# Tuning a minibinder against a bacterial CoA-binding protein

The target is a bacterial CoA-binding protein, or possibly one domain of it. Its binding site spans helices and loops, where hydrophobic side chains lie among many arginines. The binder is a 71-residue, two-helix miniprotein.

Target sequence: MMPDNELTDILRSARTIAIVGLSDDPNRPSYAVARFLQQKGYQILPVNPKLPGPVLGVQPYASLRDIVEHVDIVDVFRRAEFIPEIVEDAIVIQTNTVWMQLSVVHEEAALQARRAGINVIMDRCIAIEHRRLSRYAEMDLVS

Starting binder: QRASERERLREELEEFQAMWLRFLDEMDEAIRRAARRSRRAARRLRREEDRLEEEFYNEMMRMQRALREAQ

Predicted starting complex, target first:
């Protein structure tokens, strides 16, 4: 499990986050996470070929491979069977980190990404961790 | 059945996660509104948010453990 200082460094250094499997339904965790990250100042790039139009004011991409700007974090809300192809795309676009959300785990694909020099986080919610790490860091500074 | 239990637990975790984030987002908005009128009221709400966030995190960890054990 990745230590908190490494998680903090990943979140502080990131600017652009591609969200694979982002839903346009506000009741879904992917939407709530994307909204949170956008409010924190991250550039959010929706990746979902089934989206009919903009989500959170941003036009979606059908594939990670369509993104021309550098992606710091690929945040994944897809079931395990889709993870190998997403990791393949992450390697091609040379992202820094693949972040698999709560309940998303694929050990073999994670190993493949890590061998390519990509940080991998699994089974954790990026928004929950961001709130937790920000809160504890501030408490340390103030106390 | 383990496969059916895993899927039910996954759905529960996803719903809890979405509910948690929406609730805290609404509370953040309430705190911002309170801060325009009273720093003391805003600090009180922020302390309550911190307590609730710890409770949510602990519950999420319990649900995550249950899901892992069902695999």
């Amino acid at each position: 499990m990745m230590p908190d200082n490494e998680l903090t460094d990943i979140l502080r250094s990131a600017r652009t986050i591609a969200i694979v499997g982002l839903s346009d339904d506000p009741n879904r965790p992917s939407y709530a996470v994307a909204r949170f990250l956008q409010q924190k100042g991250y550039q959010i790039l929706p990746v979902n070929p089934k989206l009919p139009g903009p989500v959170l004011g941003v036009q979606p991409y059908a594939s990670l491979r369509d993104i021309v700007e550098h992606v710091d974090i690929v945040d994944v809300f897809r079931r395990a069977e889709f993870i190998p192809e997403i990791v393949e795309d992450a390697i091609v676009i040379q992202t820094n980190t693949v972040w698999m959300q709560l309940s998303v785990v694929h050990e073999e694909a994670a190993l493949q990404a890590r061998r390519a020099g990509i940080n991998v986080i699994m089974d954790r919610c990026i928004a929950i961790e961001h709130r937790r790490l920000s809160r504890y860091a501030e408490m340390d500074l103030v106390s | 059945q383990r496969a059916s239990e895993r899927e039910r637990l996954r759905e529960e975790l996803e719903e809890f996660q979405a509910m948690w984030l929406r609730f805290l987002d609404e509370m953040d908005e309430a705190i911002r509104r309170a801060a325009r009128r009273s720093r003391r009221a805003a600090r009180r709400l922020r302390r309550e948010e911190d307590r609730l966030e710890e409770e949510f995190y602990n519950e999420m960890m319990r649900m995550q453990r249950a899901l892992r054990e069902a695999q």

Every structure here is computed, and every verdict on binding comes from a prediction, not a measurement.

At the start, binder Q17, W20, L21 and M60 cover a mostly hydrophobic patch that includes target P29, A32, L102 and I128. Nearby, binder D25, D28, E49, D50 and E53 form salt bridges with target R35, R131 or R135. Each step makes several swaps in the best design so far and is compared with it.

## Step 1: D25->E + E53->D + L67->W

These swaps come out behind in the prediction. Binder E25 adds a hydrogen bond to target Q39, D53 bridges target R131 and R135, and W67 still rests on target S103. Binder R22 loses a hydrogen bond to the target backbone, but the contacts offer no clear explanation.

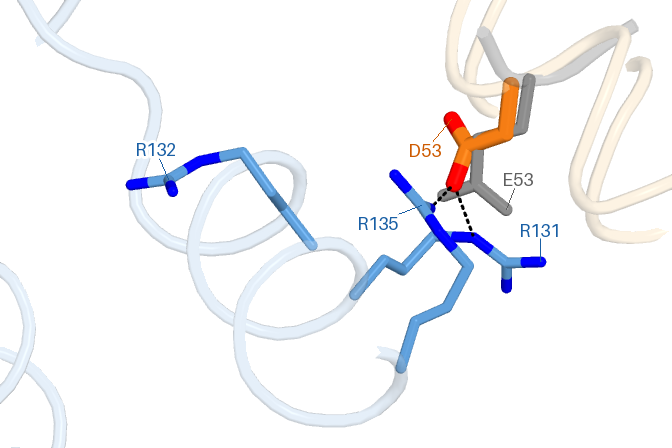
E53->D beside target R131, R132 and R135, with the old side chain gray, the new one orange and target residues blue. Here and below, any dashes link polar atoms that lie close in one sampled model; only those that persist from model to model count as bonds in the text.

## Step 2: L13->K + D28->L + E54->G

This set is predicted to impair binding severely, and no reliable complex emerges. Lysine puts a charge where leucine touched target L102, binder position 28 gives up the acid that paired with target R131, and glycine may weaken the second helix.

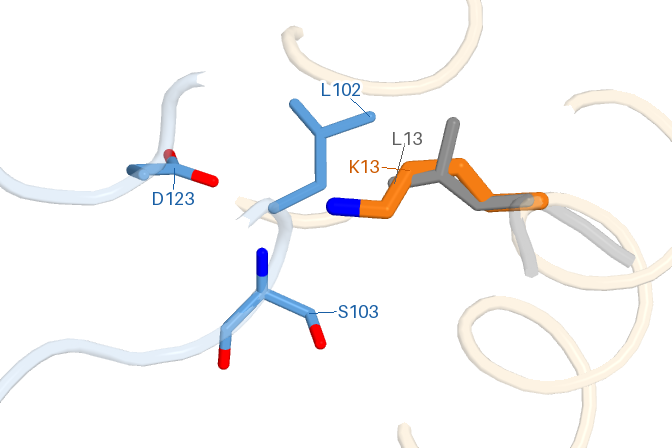
L13->K, overlaid on the earlier pose, near target L102, S103 and D123.

## Step 3: W20->F + R22->Y + L24->A

The variant comes out ahead in the prediction and becomes the best design so far. The smaller binder residues F20 and A24 keep their contacts with target I128 and R131, respectively. Binder Y22 lies against target A32 and hydrogen-bonds to the backbone of target P26. Less bulk may ease the fit, and dropping an arginine may suit this positive surface. All three swaps carry forward.

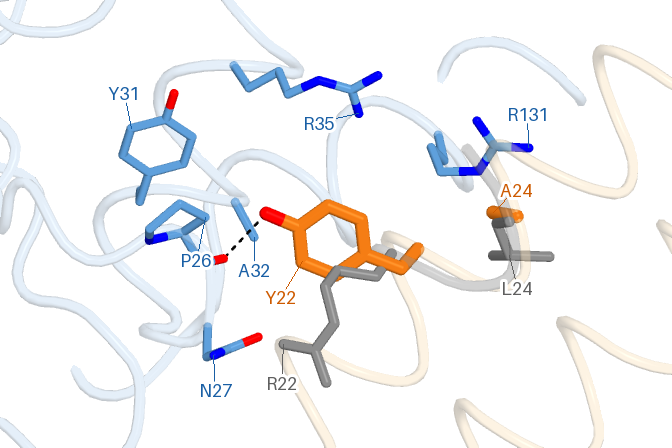
R22->Y + L24->A with target P26, A32 and R131.

## Step 4: E14->F + E53->R + Y57->E

Here the design falls far behind in the prediction. Binder F14 cannot keep glutamate's salt bridge to target R28, and R53 forfeits those to target R131 and R135. Binder E57 still touches target I128 but loses E129 and R132. Lost charge pairing and lost ring packing probably both matter.

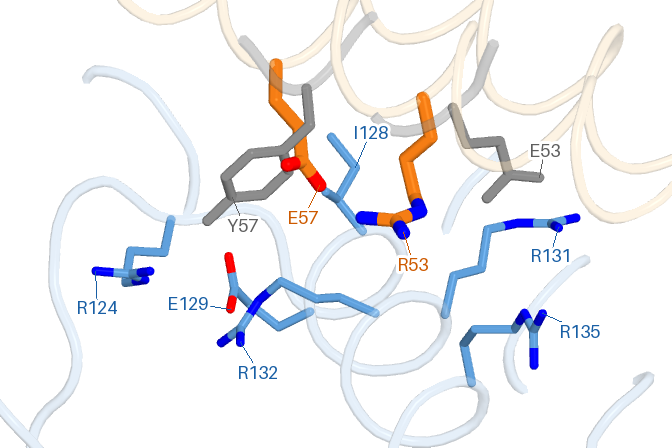
Y57->E + E53->R among target I128, E129, R131, R132 and R135.

## Step 5: E7->D + D28->G + Y57->F

Predicted binding is greatly impaired, leaving the binder's placement uncertain. Binder E7 only grazed target R79, so the other swaps are likelier causes. Glycine cannot pair with target R131, and phenylalanine lacks the hydroxyl available for hydrogen bonding to target E129.

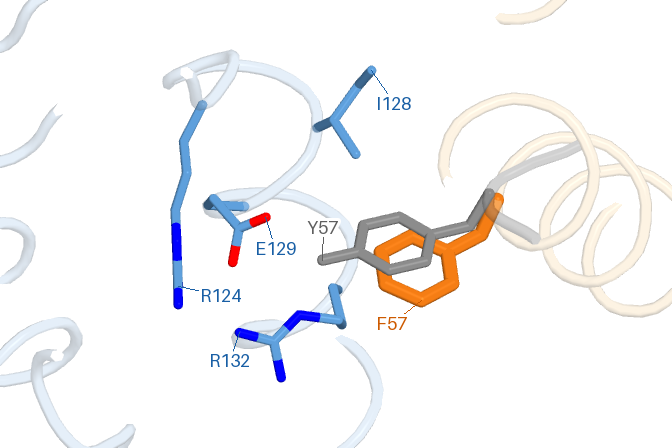
Y57->F near target I128, E129 and R132.

## Step 6: A18->Y + Q64->Y + R68->K

The combination is predicted to impair binding. Binder Y18 settles against target P29, L102 and C125, but the binder shifts, perhaps to accommodate the ring. Binder positions 64 and 68 lose their polar bonds to target D123, and binder E14 parts from target R28.

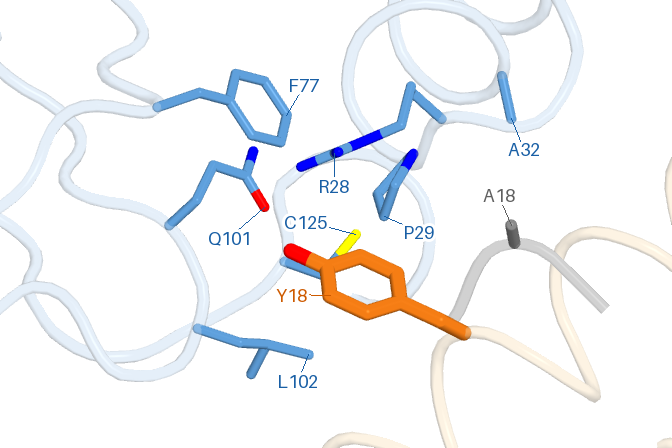
A18->Y beside target P29, L102 and C125.

## Step 7: M60->L + Q64->A + R68->K

The prediction is essentially level, so these swaps are not kept. Binder L60 covers target L102 and I128 as methionine did, and K68 retains the salt bridge to target D123. Binder A64 cannot hydrogen-bond to that aspartate, suggesting that glutamine's bonds are dispensable here.

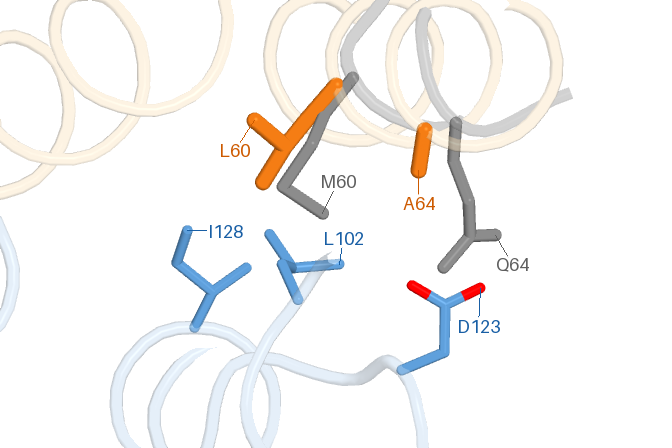
M60->L + Q64->A with target L102, D123 and I128.

## Step 8: E7->F + R10->Y + F20->Q

This trio lands far behind in the prediction, without a trustworthy pose. Polar glutamine replaces the binder ring on target I128, plausibly a poor match for a hydrocarbon side chain. The new aromatics near target R79 and S103 may contribute too.

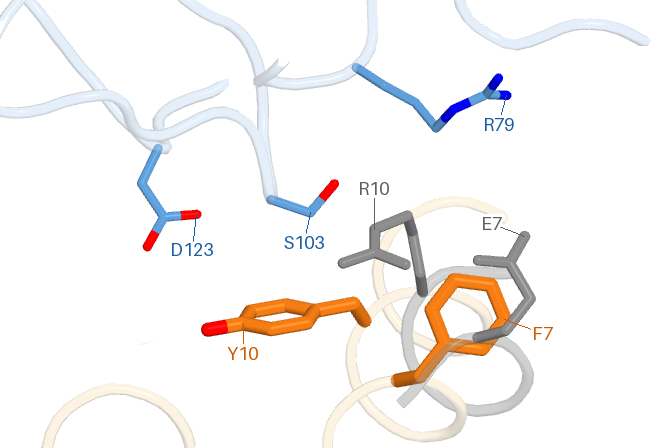
R10->Y + E7->F near target R79, S103 and D123.

## Step 9: L21->R + D28->A + Q64->F

A large impairment of binding is predicted, and the docking becomes unreliable. Binder L21 nestled among target A32, V33, A127 and I128, where a charge would probably be costly to bury. Binder position 28 also loses the acid facing target R131.

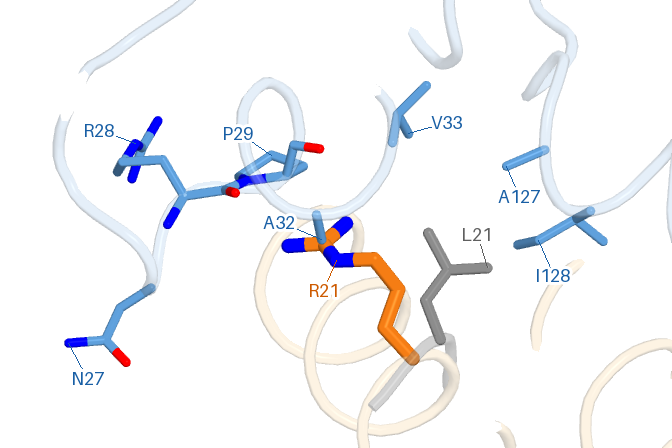
L21->R, overlaid on the earlier pose, among target A32, V33, A127 and I128.

## Step 10: R10->G + L21->M + E53->D

The prediction puts this variant far behind. Binder G10 leaves target S103, while M21 reaches target F36 but loses V33 and I128. Binder D53 keeps the salt bridges at its position, so altered packing or a glycine-weakened helix seems the likelier cause.

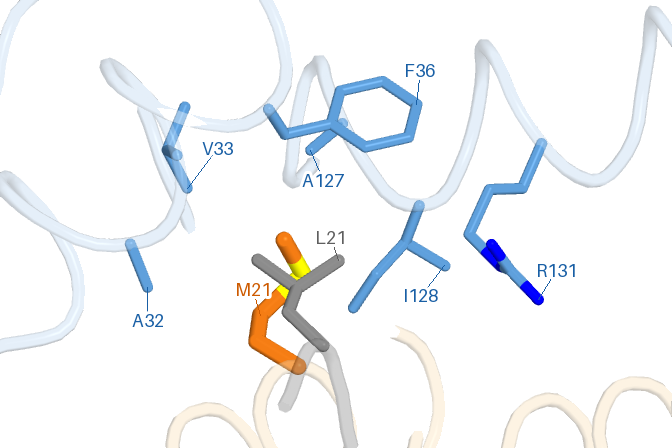
L21->M with target A32, V33, F36, A127 and I128.

## Step 11: R10->L + D25->P + E53->I

Together these are predicted to impair binding sharply. Binder L10 only brushes target S103. Proline removes the salt bridge to target R35 and probably strains the first helix. Binder I53 lies against target R131, R132 and R135 but cannot balance their charge.

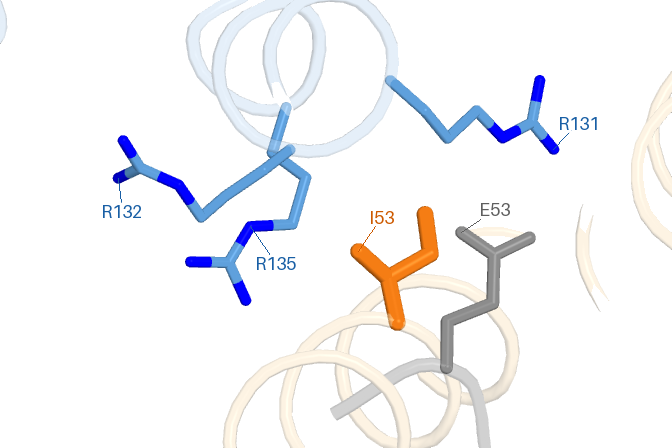
E53->I beside target R131, R132 and R135.

## Step 12: E14->I + D25->Q + E53->R

The design comes out far behind in the prediction, with no dependable binding geometry. The swaps remove the acids paired with target R28, R35, R131 and R135 and add a positive charge, probably spoiling the electrostatic match.

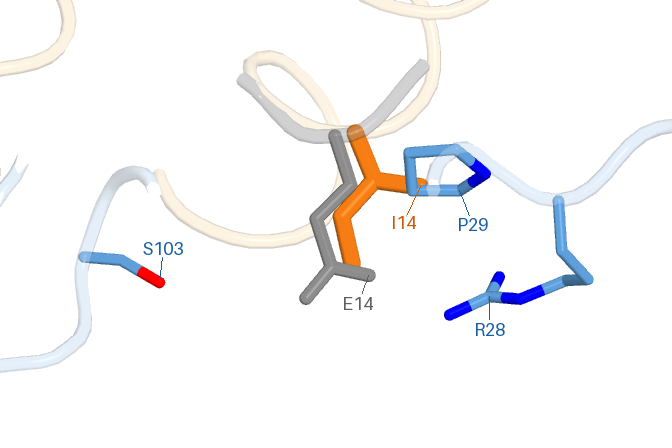
E14->I, overlaid on the earlier pose, near target R28, P29 and S103.

## Step 13: Q17->R + F20->Y + Y57->L

These changes are predicted to impair binding heavily, and the pose is left in doubt. Binder Q17 fitted against target P29, L102 and C125, which offer arginine no countercharge. Binder Y20 brings a hydroxyl near target I128, while L57 cannot preserve the hydrogen bond to target E129.

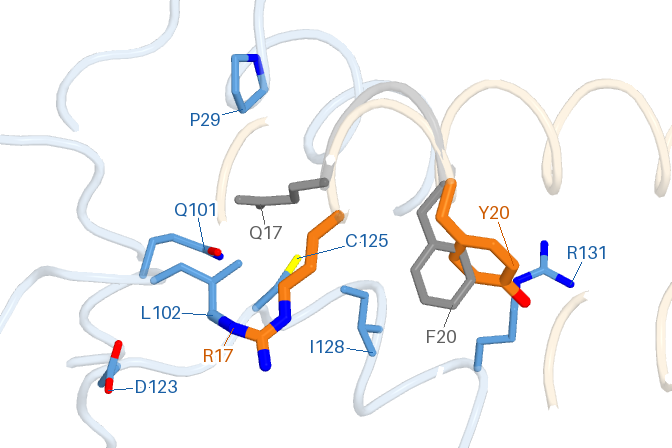
Q17->R + F20->Y near target P29, L102, C125 and I128.

## Step 14: D25->E + D50->W + L67->W

This set is predicted to improve binding and carries forward as the best design so far. Binder W50 spreads across target R135, E138 and M139, and W67 touches target V105 as well as S103. Binder E25 keeps the bridge to target R35 and hydrogen-bonds to Q39, while binder E54 now pairs with target R135.

Broader packing with charge pairing intact is a plausible reason. D25->E and L67->W also appeared in step 1, which fell behind, but that variant differed elsewhere too, so D50->W cannot take sole credit.

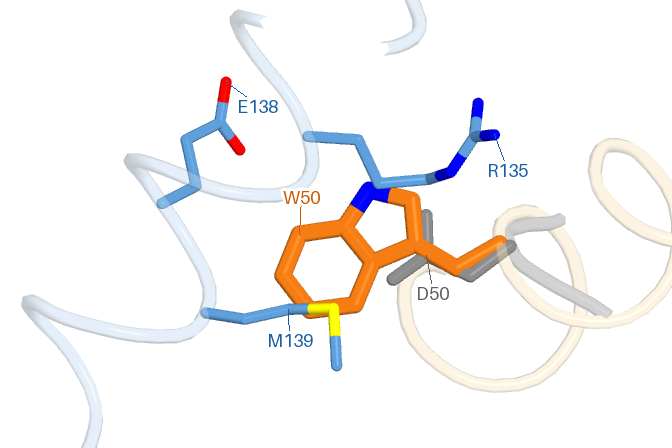
D50->W beside target R135, E138 and M139.

## Step 15: A24->E + E25->K + E53->R

The result trails far behind in the prediction and yields no credible complex. Binder positions 25 and 53 turn positive opposite target R35, R131 and R135, making repulsion likely. The new glutamate at binder position 24 does not make up for it.

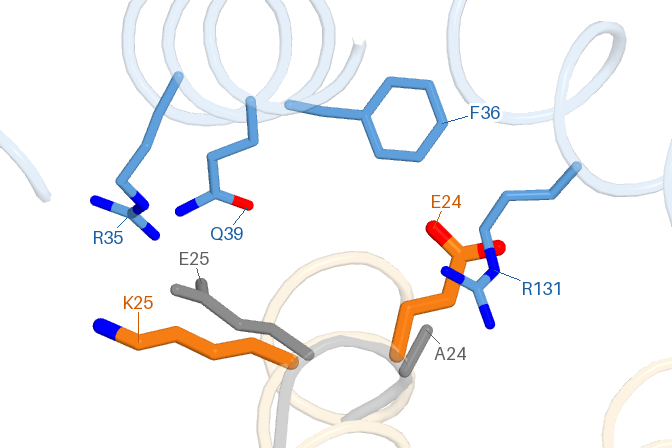
E25->K + A24->E, overlaid on the earlier pose, near target R35, Q39 and R131.

## Step 16: F20->Y + D28->S + Y57->E

Binding is predicted to be strongly impaired. Binder Y20 stays on target I128, but S28 scarcely reaches target R131. Binder E57 gains a salt bridge to target R135 while losing I128 and E129. An extra charge pair apparently cannot offset these losses.

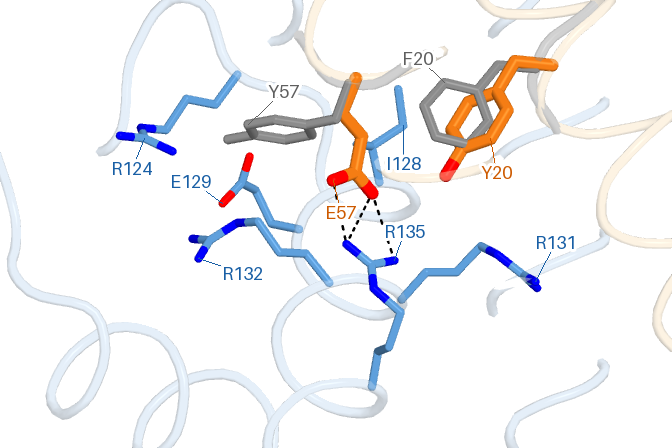
Y57->E + F20->Y with target I128, E129, R132 and R135.

## Step 17: R10->I + Y57->W + M60->R

These swaps come out far behind in the prediction. Binder I10 adds contact with target L102, but R60 loses it. Binder W57 keeps packing without tyrosine's hydrogen bonds to target E129 and R132, and binder Q17 slips off target P29 and C125. Those losses, and a charge beside target I128, may explain the drop.

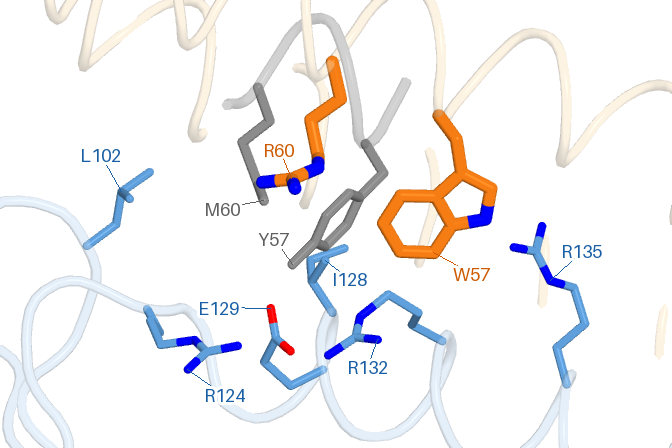
Y57->W + M60->R near target L102, I128, E129 and R132.

## The final design

The best design overall comes from step 14. It carries W20->F + R22->Y + L24->A + D25->E + D50->W + L67->W and is predicted to bind better than the start, with a confidently modelled interface.

Final binder: QRASERERLREELEEFQAMFLYFAEEMDEAIRRAARRSRRAARRLRREEWRLEEEFYNEMMRMQRAWREAQ

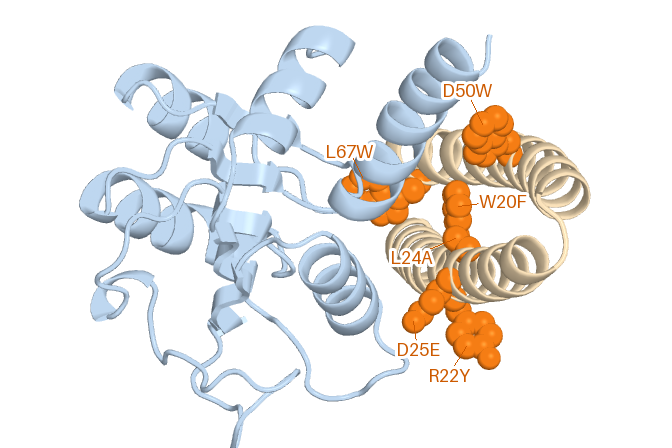
The final complex, with the target pale blue, the binder pale orange and side chains that differ from the start as orange spheres.

## What this target wants

No swap was tested alone, so these preferences are inferred from combinations.

The predictions favor an uncharged core: binder Q17 on target P29, L102 and C125, F20 on target I128, and L21 among target A32, V33, A127 and I128. Methionine or leucine suits binder position 60. Binder Y57 supplies both a ring and a hydroxyl, and every variant replacing it falls far behind, as does every variant replacing binder R10.

Around that core, the predictions favor acids facing the target's arginines: binder E14 for R28, E25 for R35, D28 and E49 for R131, and E53 and E54 for R135. Tryptophans at binder positions 50 and 67 extend the packing at the edges, while binder Q64 appears replaceable.

They disfavor removing or reversing the acids at binder positions 14, 25, 28 and 53, putting arginine in the core, and introducing glycine or proline into the helices.